Researcher: Which surface of the target does this nanobody cover? The target is an RRM domain of human ELAV-like protein 1.

Target sequence: WCIFIYNLGQDADEGILWQMFGPFGAVTNVKVIRDFNTNKCKGFGFVTMTNYEEAAMAIASLNGYRLGDKILQVSFKTN

Starting nanobody: EVQLVESGGGVVQPGGSLRLSCVASRIDFSSNFMAWYRQTPGNQRDWLATISTDDRTGYADSVKGRFTVSRDNAKNTVYLQMNSLRPEDTALYYCRDLNDLYWGQGTLVTVSS

Backbone model:
């Protein structure tokens, strides 16, 4: 189950996504999308979780999460 | 301005236990995710555990089953209970506020016979 995270800061890395999502269940992959030239986060990333109910709980708990000076938007990735 | 103060480090034998504490000030502690890390010389800080605002916990594979993170919101304190300690657990241990992204000063744990 792929989760979309929006409004990440420019210094966000995969570590923070592992650390925020870990309490909700099994995380199998994380990715931060970066600008090739600056290597800074473009403001979004993805987290993959194996269990639907754990992923849904993570979304419910982390949508609106304050990370530094930004409020995150967290949802299921649409296909 | 957030301040995080770790304590409870010390010298312990292999197989022993320690409980670390981290007292937070100048934050709404009950509204923040808290985490523990450790650092050995010449290496980056390694994530160990996170505790959410509603006491959900996640752990690095290296410490699952041996370490337990907990919190007491009335005391603005997060804890790390460390059991079955090994020499490779020797490190400087830090707590972190995962909302404001501040670090504590660290507390030293030495596991040696």

Modeller: It covers a helical patch around the target's Q19, M20, P23 and F24, along with nearby M57 and L62, the strand from Y65 to L67, and loop residue G68. Numbering is sequential along each chain, not by an antibody scheme. Every structure and outcome here is a computed prediction, with no laboratory measurement behind it.

Researcher: With the starting nanobody as the reference, what about T57I in CDR2? The threonine only grazes the target's G22 and P23.

Modeller: That is expected to help, and the design becomes the reference. Isoleucine grazes the same residues, so the contacts don't explain the gain.

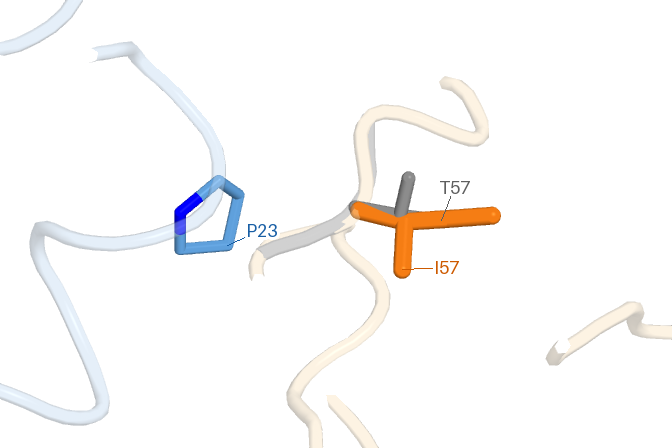
The T57I change beside target P23, with the old side chain gray, the new one orange and target residues blue. Dashes in these pictures mark polar contacts in a single prediction; the description keeps to bonds found in a majority of the models.

Researcher: And N99A in CDR3? The asparagine lies against target Y65 and hydrogen-bonds to it and to the backbones of R66 and G68.

Modeller: It is predicted to strengthen binding and is carried forward. Alanine gives up the R66 bond but still rests on Y65, bonding to Y65 and G68 through its backbone. The binder's F33 gains contact with target M20 and a backbone bond to Y65, though binder L98 loses contact with Q19. A smaller side chain may let the loops settle more snugly.

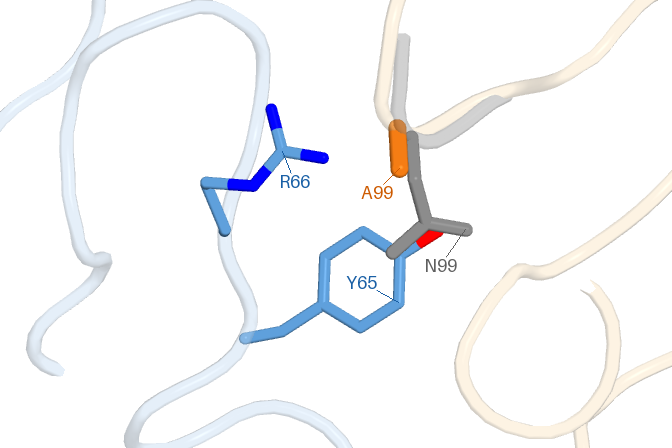
The N99A change with target Y65 and R66.

Researcher: What about N32H/L98M? N32, in CDR1, brushes target Y65, and the backbone of L98, in CDR3, hydrogen-bonds to that tyrosine.

Modeller: The pair brings a predicted gain, and both join the reference. Histidine lightly touches Y65 and R66, while methionine keeps the backbone bond and reaches target M20. The binder's L101 shifts from target L67 to G68. The nonpolar contact between methionines may contribute, but neither change can be credited alone.

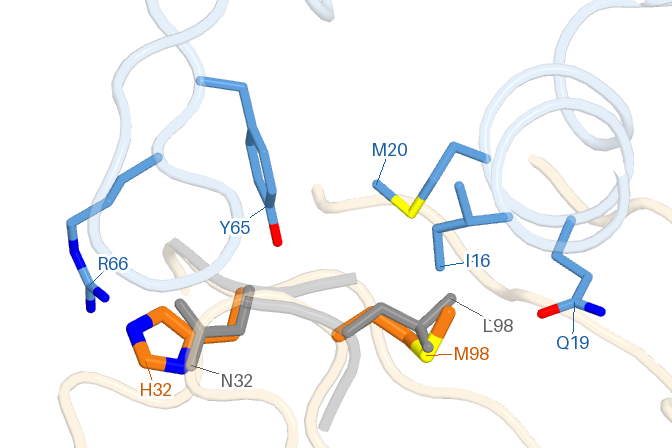
The N32H/L98M changes with target I16, Q19, M20, Y65 and R66.

Researcher: Take M98W, replacing the methionine that meets target M20 and bonds to Y65.

Modeller: That is predicted to impair binding severely, so methionine stays. Tryptophan keeps the bond and touches target I16, Q19, M20 and L67. Despite the wider contact, a rigid, bulky ring may fit poorly here.

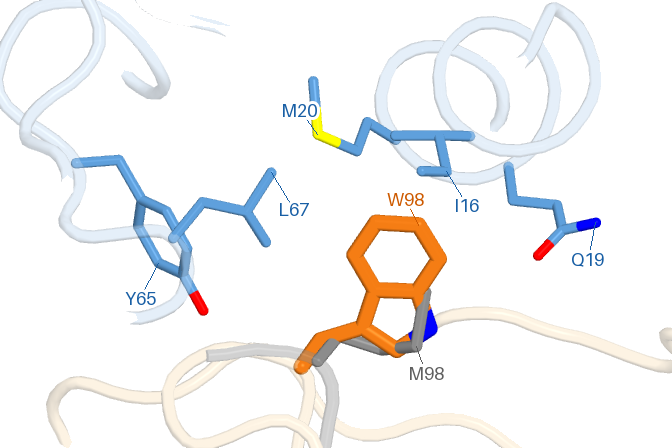
The M98W change among target I16, Q19, M20, Y65 and L67.

Researcher: How does G58S fare in CDR2? The glycine skims target G22 and P23.

Modeller: Predicted binding is about the same, and the reference stands. Serine sits more firmly against both, and binder L101 regains target L67, but neither seems to add much.

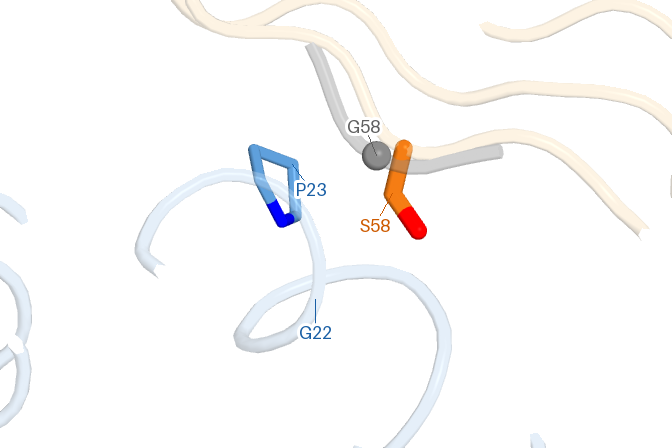
The G58S change beside target G22 and P23.

Researcher: Consider R56F/A99T. R56, in CDR2, lies across target P23, F24 and M57, while A99 rests on Y65 and bonds to Y65 and G68.

Modeller: No real difference is expected, so neither is kept. Phenylalanine covers the same patch, suggesting that arginine mainly supplies nonpolar surface. Threonine bonds to Y65 and G68 and also touches R66. Binder S52 settles against F24, while binder M98 loses its Y65 bond. The two changes could be offsetting each other.

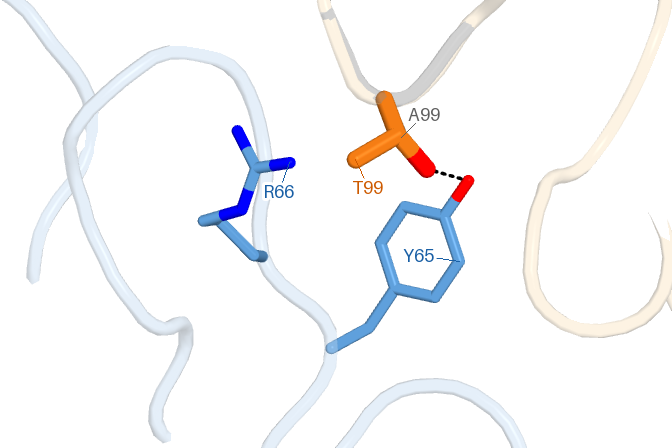
The A99T change with target Y65 and R66.

Researcher: And M98Y, where methionine has its target M20 contact and backbone bond to Y65?

Modeller: A large loss is predicted, and the reference keeps methionine. Tyrosine retains both interactions, and adds contact and a hydrogen bond with target Q19. As with tryptophan, the likely trouble is an aromatic ring in a space better suited to a flexible chain.

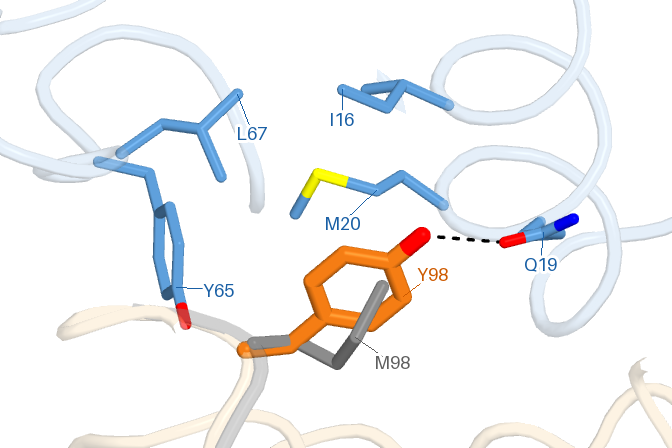
The M98Y change among target I16, Q19, M20, Y65 and L67.

Researcher: What of S52A in CDR2? The serine has only glancing contact with target P23 and F24.

Modeller: It leaves predicted binding essentially level and isn't adopted. Alanine nestles against F24, and binder L101 touches L67 again. The serine hydroxyl appears dispensable.

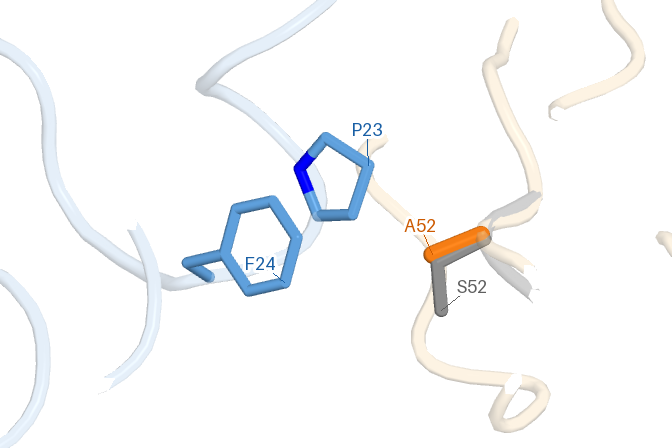
The S52A change beside target P23 and F24.

Researcher: How about T50K/L101Y? T50, in CDR2, bonds to the backbone of target Q19 and leans on P23. L101, in CDR3, lies against target G68.

Modeller: Together they are predicted to weaken binding sharply, and both are dropped. The binder has no reliable placement, so new contacts can't be described. A long, charged lysine might crowd the helix, but the tyrosine could also be responsible.

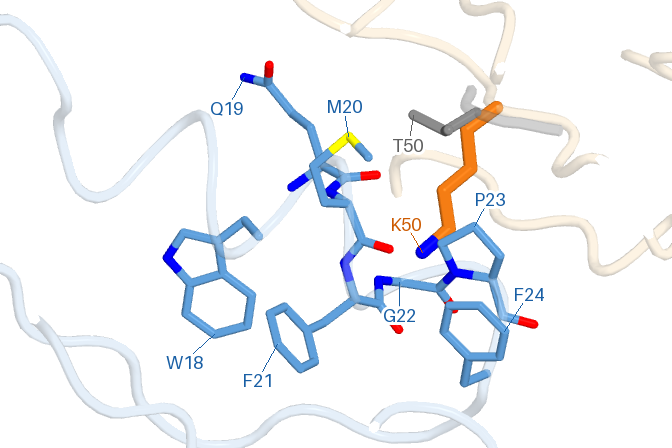
The T50K change, with the variant laid onto the earlier design's pose, beside target W18 through F24.

Researcher: What does A99N do in the present reference? Alanine rests on target Y65, with backbone bonds to Y65 and G68.

Modeller: It is expected to hurt, so alanine remains. Asparagine recovers its bond to the R66 backbone, but binder M98 loses its bond to Y65. The larger side chain may nudge the neighbouring backbone out of position.

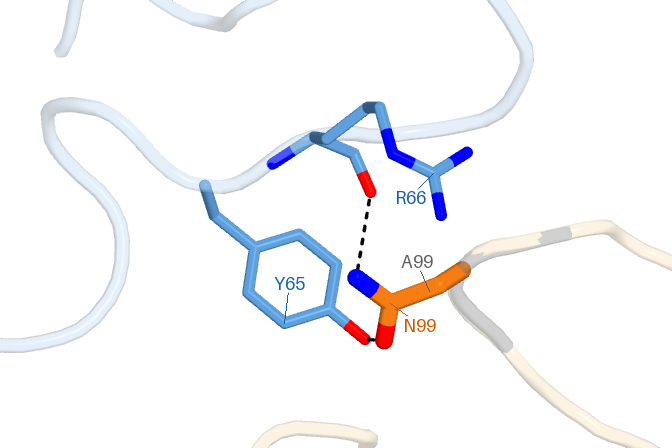
The A99N change with target Y65 and R66.

Researcher: And A99S, at that same alanine against target Y65 and G68?

Modeller: The prediction is roughly neutral, and the reference is unchanged. Serine preserves alanine's interactions and adds hydrogen bonds to target R66. It is probably small enough to fit, with the new bonds merely replacing bonds to water.

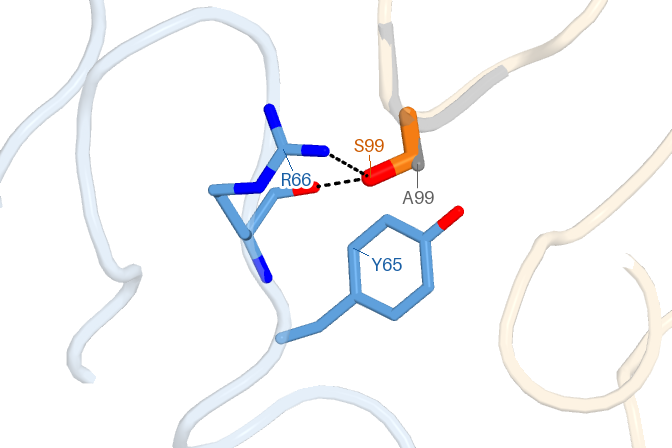
The A99S change with target Y65 and R66.

Researcher: Take S31L/T50M. S31, in CDR1, just brushes target Y65, and T50 has its P23 contact and bond to the Q19 backbone.

Modeller: This design is predicted to diminish binding and is set aside. Leucine still only brushes Y65. Methionine touches Q19, M20 and P23 but lacks the hydrogen bond, and the binder's framework Y37 no longer lies against Q19. Losing the threonine hydroxyl is a plausible cause, though the pairing leaves that uncertain.

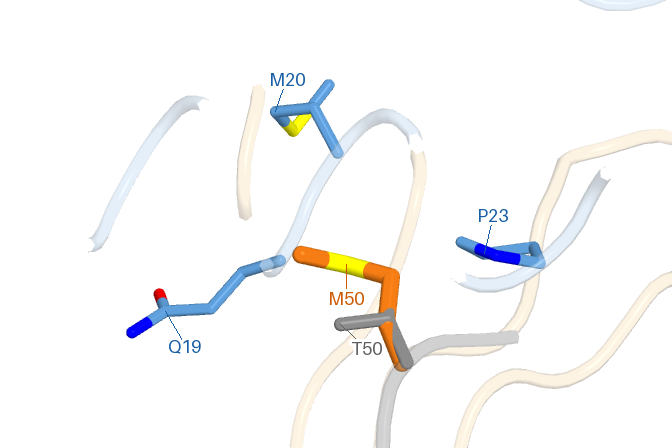
The T50M change with target Q19, M20 and P23.

Researcher: What about R96E in CDR3? The arginine makes only faint contact with target I16 and Q19.

Modeller: The predicted loss is large, so arginine stays. Glutamate has no lasting contact with the target, and binder Y37 again loses its close fit against Q19. Arginine may support the surrounding binder residues, or the negative charge may be unwelcome near the target's acidic residues.

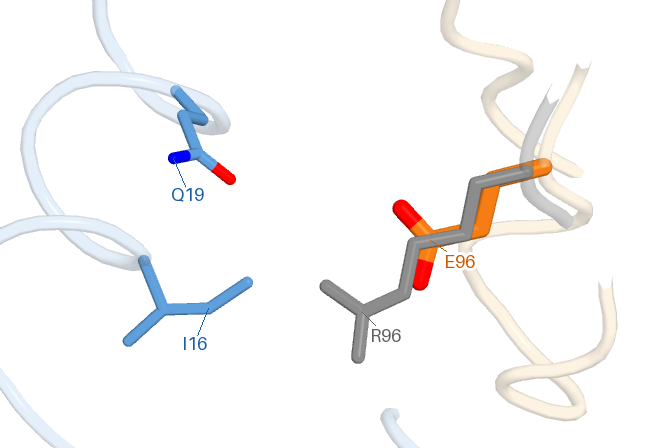
The R96E change near target I16 and Q19.

Researcher: And I57V/G58S? Both old residues skim target G22 and P23.

Modeller: Little difference is predicted, and neither is carried forward. Valine grazes only P23, serine presses against G22 and P23, and binder R56 loses target M57. Since G58S alone is also neutral, valine seems an adequate substitute for isoleucine.

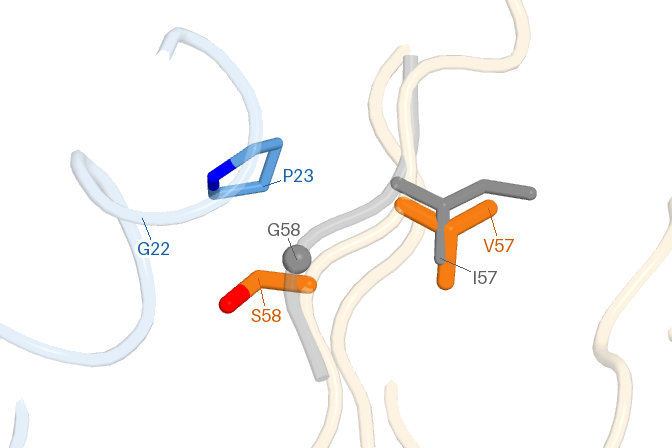
The I57V/G58S changes beside target G22 and P23.

Researcher: How does S52I fare, given serine's light touch on target P23 and F24?

Modeller: It is predicted to impair binding, and serine is retained. Isoleucine sits against both residues, but binder R56 loses target M57. With alanine tolerated, the branched bulk is the likely problem.

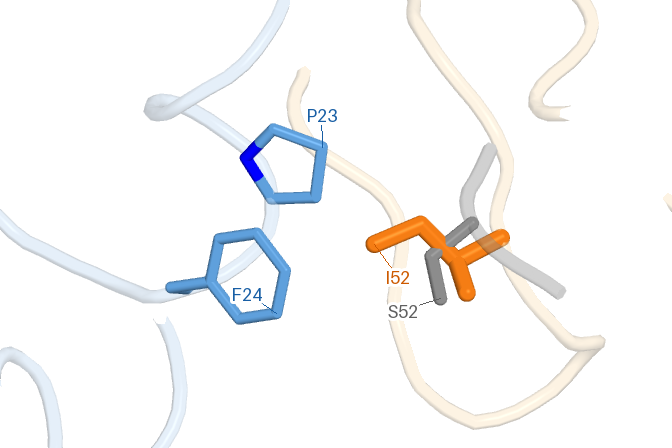
The S52I change beside target P23 and F24.

Researcher: Consider A99L, replacing the alanine that rests on target Y65 and bonds to Y65 and G68.

Modeller: That is expected to hurt badly and isn't kept. No dependable binding arrangement emerges. Leucine is probably too big for a spot where the two backbones come so close.

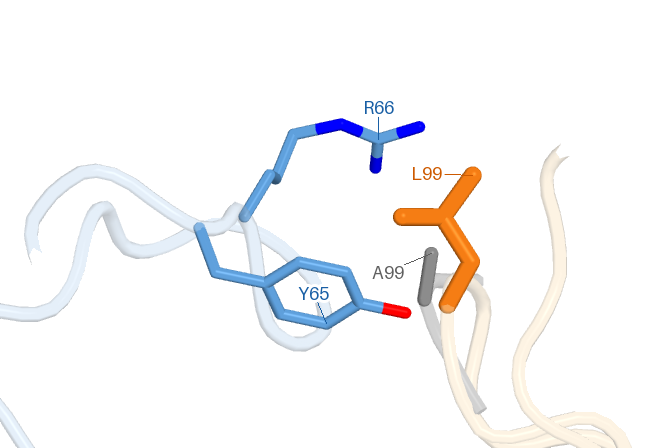
The A99L change with target Y65 and R66.

Researcher: And I57T/A99K? I57 grazes target G22 and P23, while A99 holds Y65 and G68.

Modeller: A steep loss is predicted, so the reference stands. Neither new residue keeps a stable target contact. Binder F33 and M98 both lose M20, and T50 loses its Q19 bond. Lysine's length and its charge near target R66 may dislodge the loop, but this design also undoes the earlier gain at binder position 57.

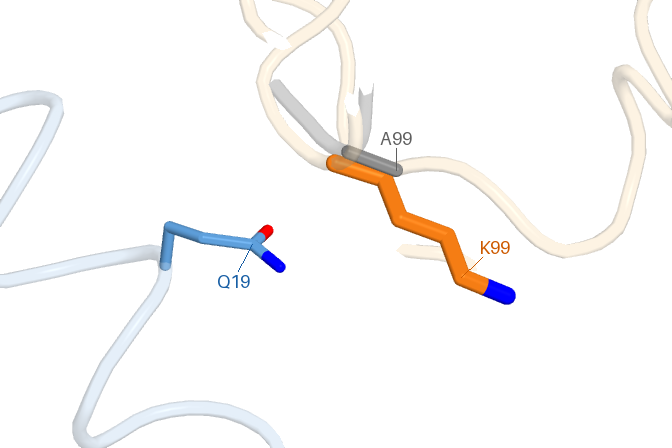
The A99K change, with the old binder laid onto the new pose, and target Q19.

Researcher: Which design comes out best overall?

Modeller: The one carrying N32H/T57I/L98M/N99A. It is predicted to bind far more strongly than the starting nanobody, and its interface is modelled with confidence.

Final sequence: EVQLVESGGGVVQPGGSLRLSCVASRIDFSSHFMAWYRQTPGNQRDWLATISTDDRIGYADSVKGRFTVSRDNAKNTVYLQMNSLRPEDTALYYCRDMADLYWGQGTLVTVSS

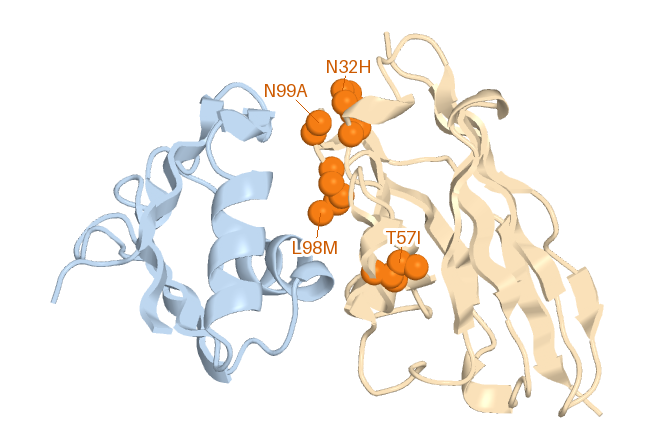
The whole final complex, with the target pale blue, the binder pale orange and the side chains that differ from the start as orange spheres.

Researcher: What does this target want from a binder?

Modeller: The predictions favor nonpolar cover for the helical patch and close backbone pairing around target Y65 and G68. The binder's aromatic F33 spans target M20, F24, L62 and Y65. Binder Y37, W47 and T50 gather around Q19, with Y37 and T50 supplying hydrogen bonds, and binder D100 forms a salt bridge with target R66. F33, Y37, W47 and D100 are never varied, so their importance rests on contacts alone.

At binder position 99, the predictions favor a small residue such as alanine or serine, and at 98, flexible methionine over aromatic rings. Position 52 does best small, 57 suits isoleucine or probably valine, and 56 seems to need a broad side chain to cover target P23, F24 and M57. Keeping T50 and R96 is the safer choice. The things to avoid are bulk at binder positions 52, 98 and 99, glutamate at 96, and the assumption that extra contacts mean stronger predicted binding.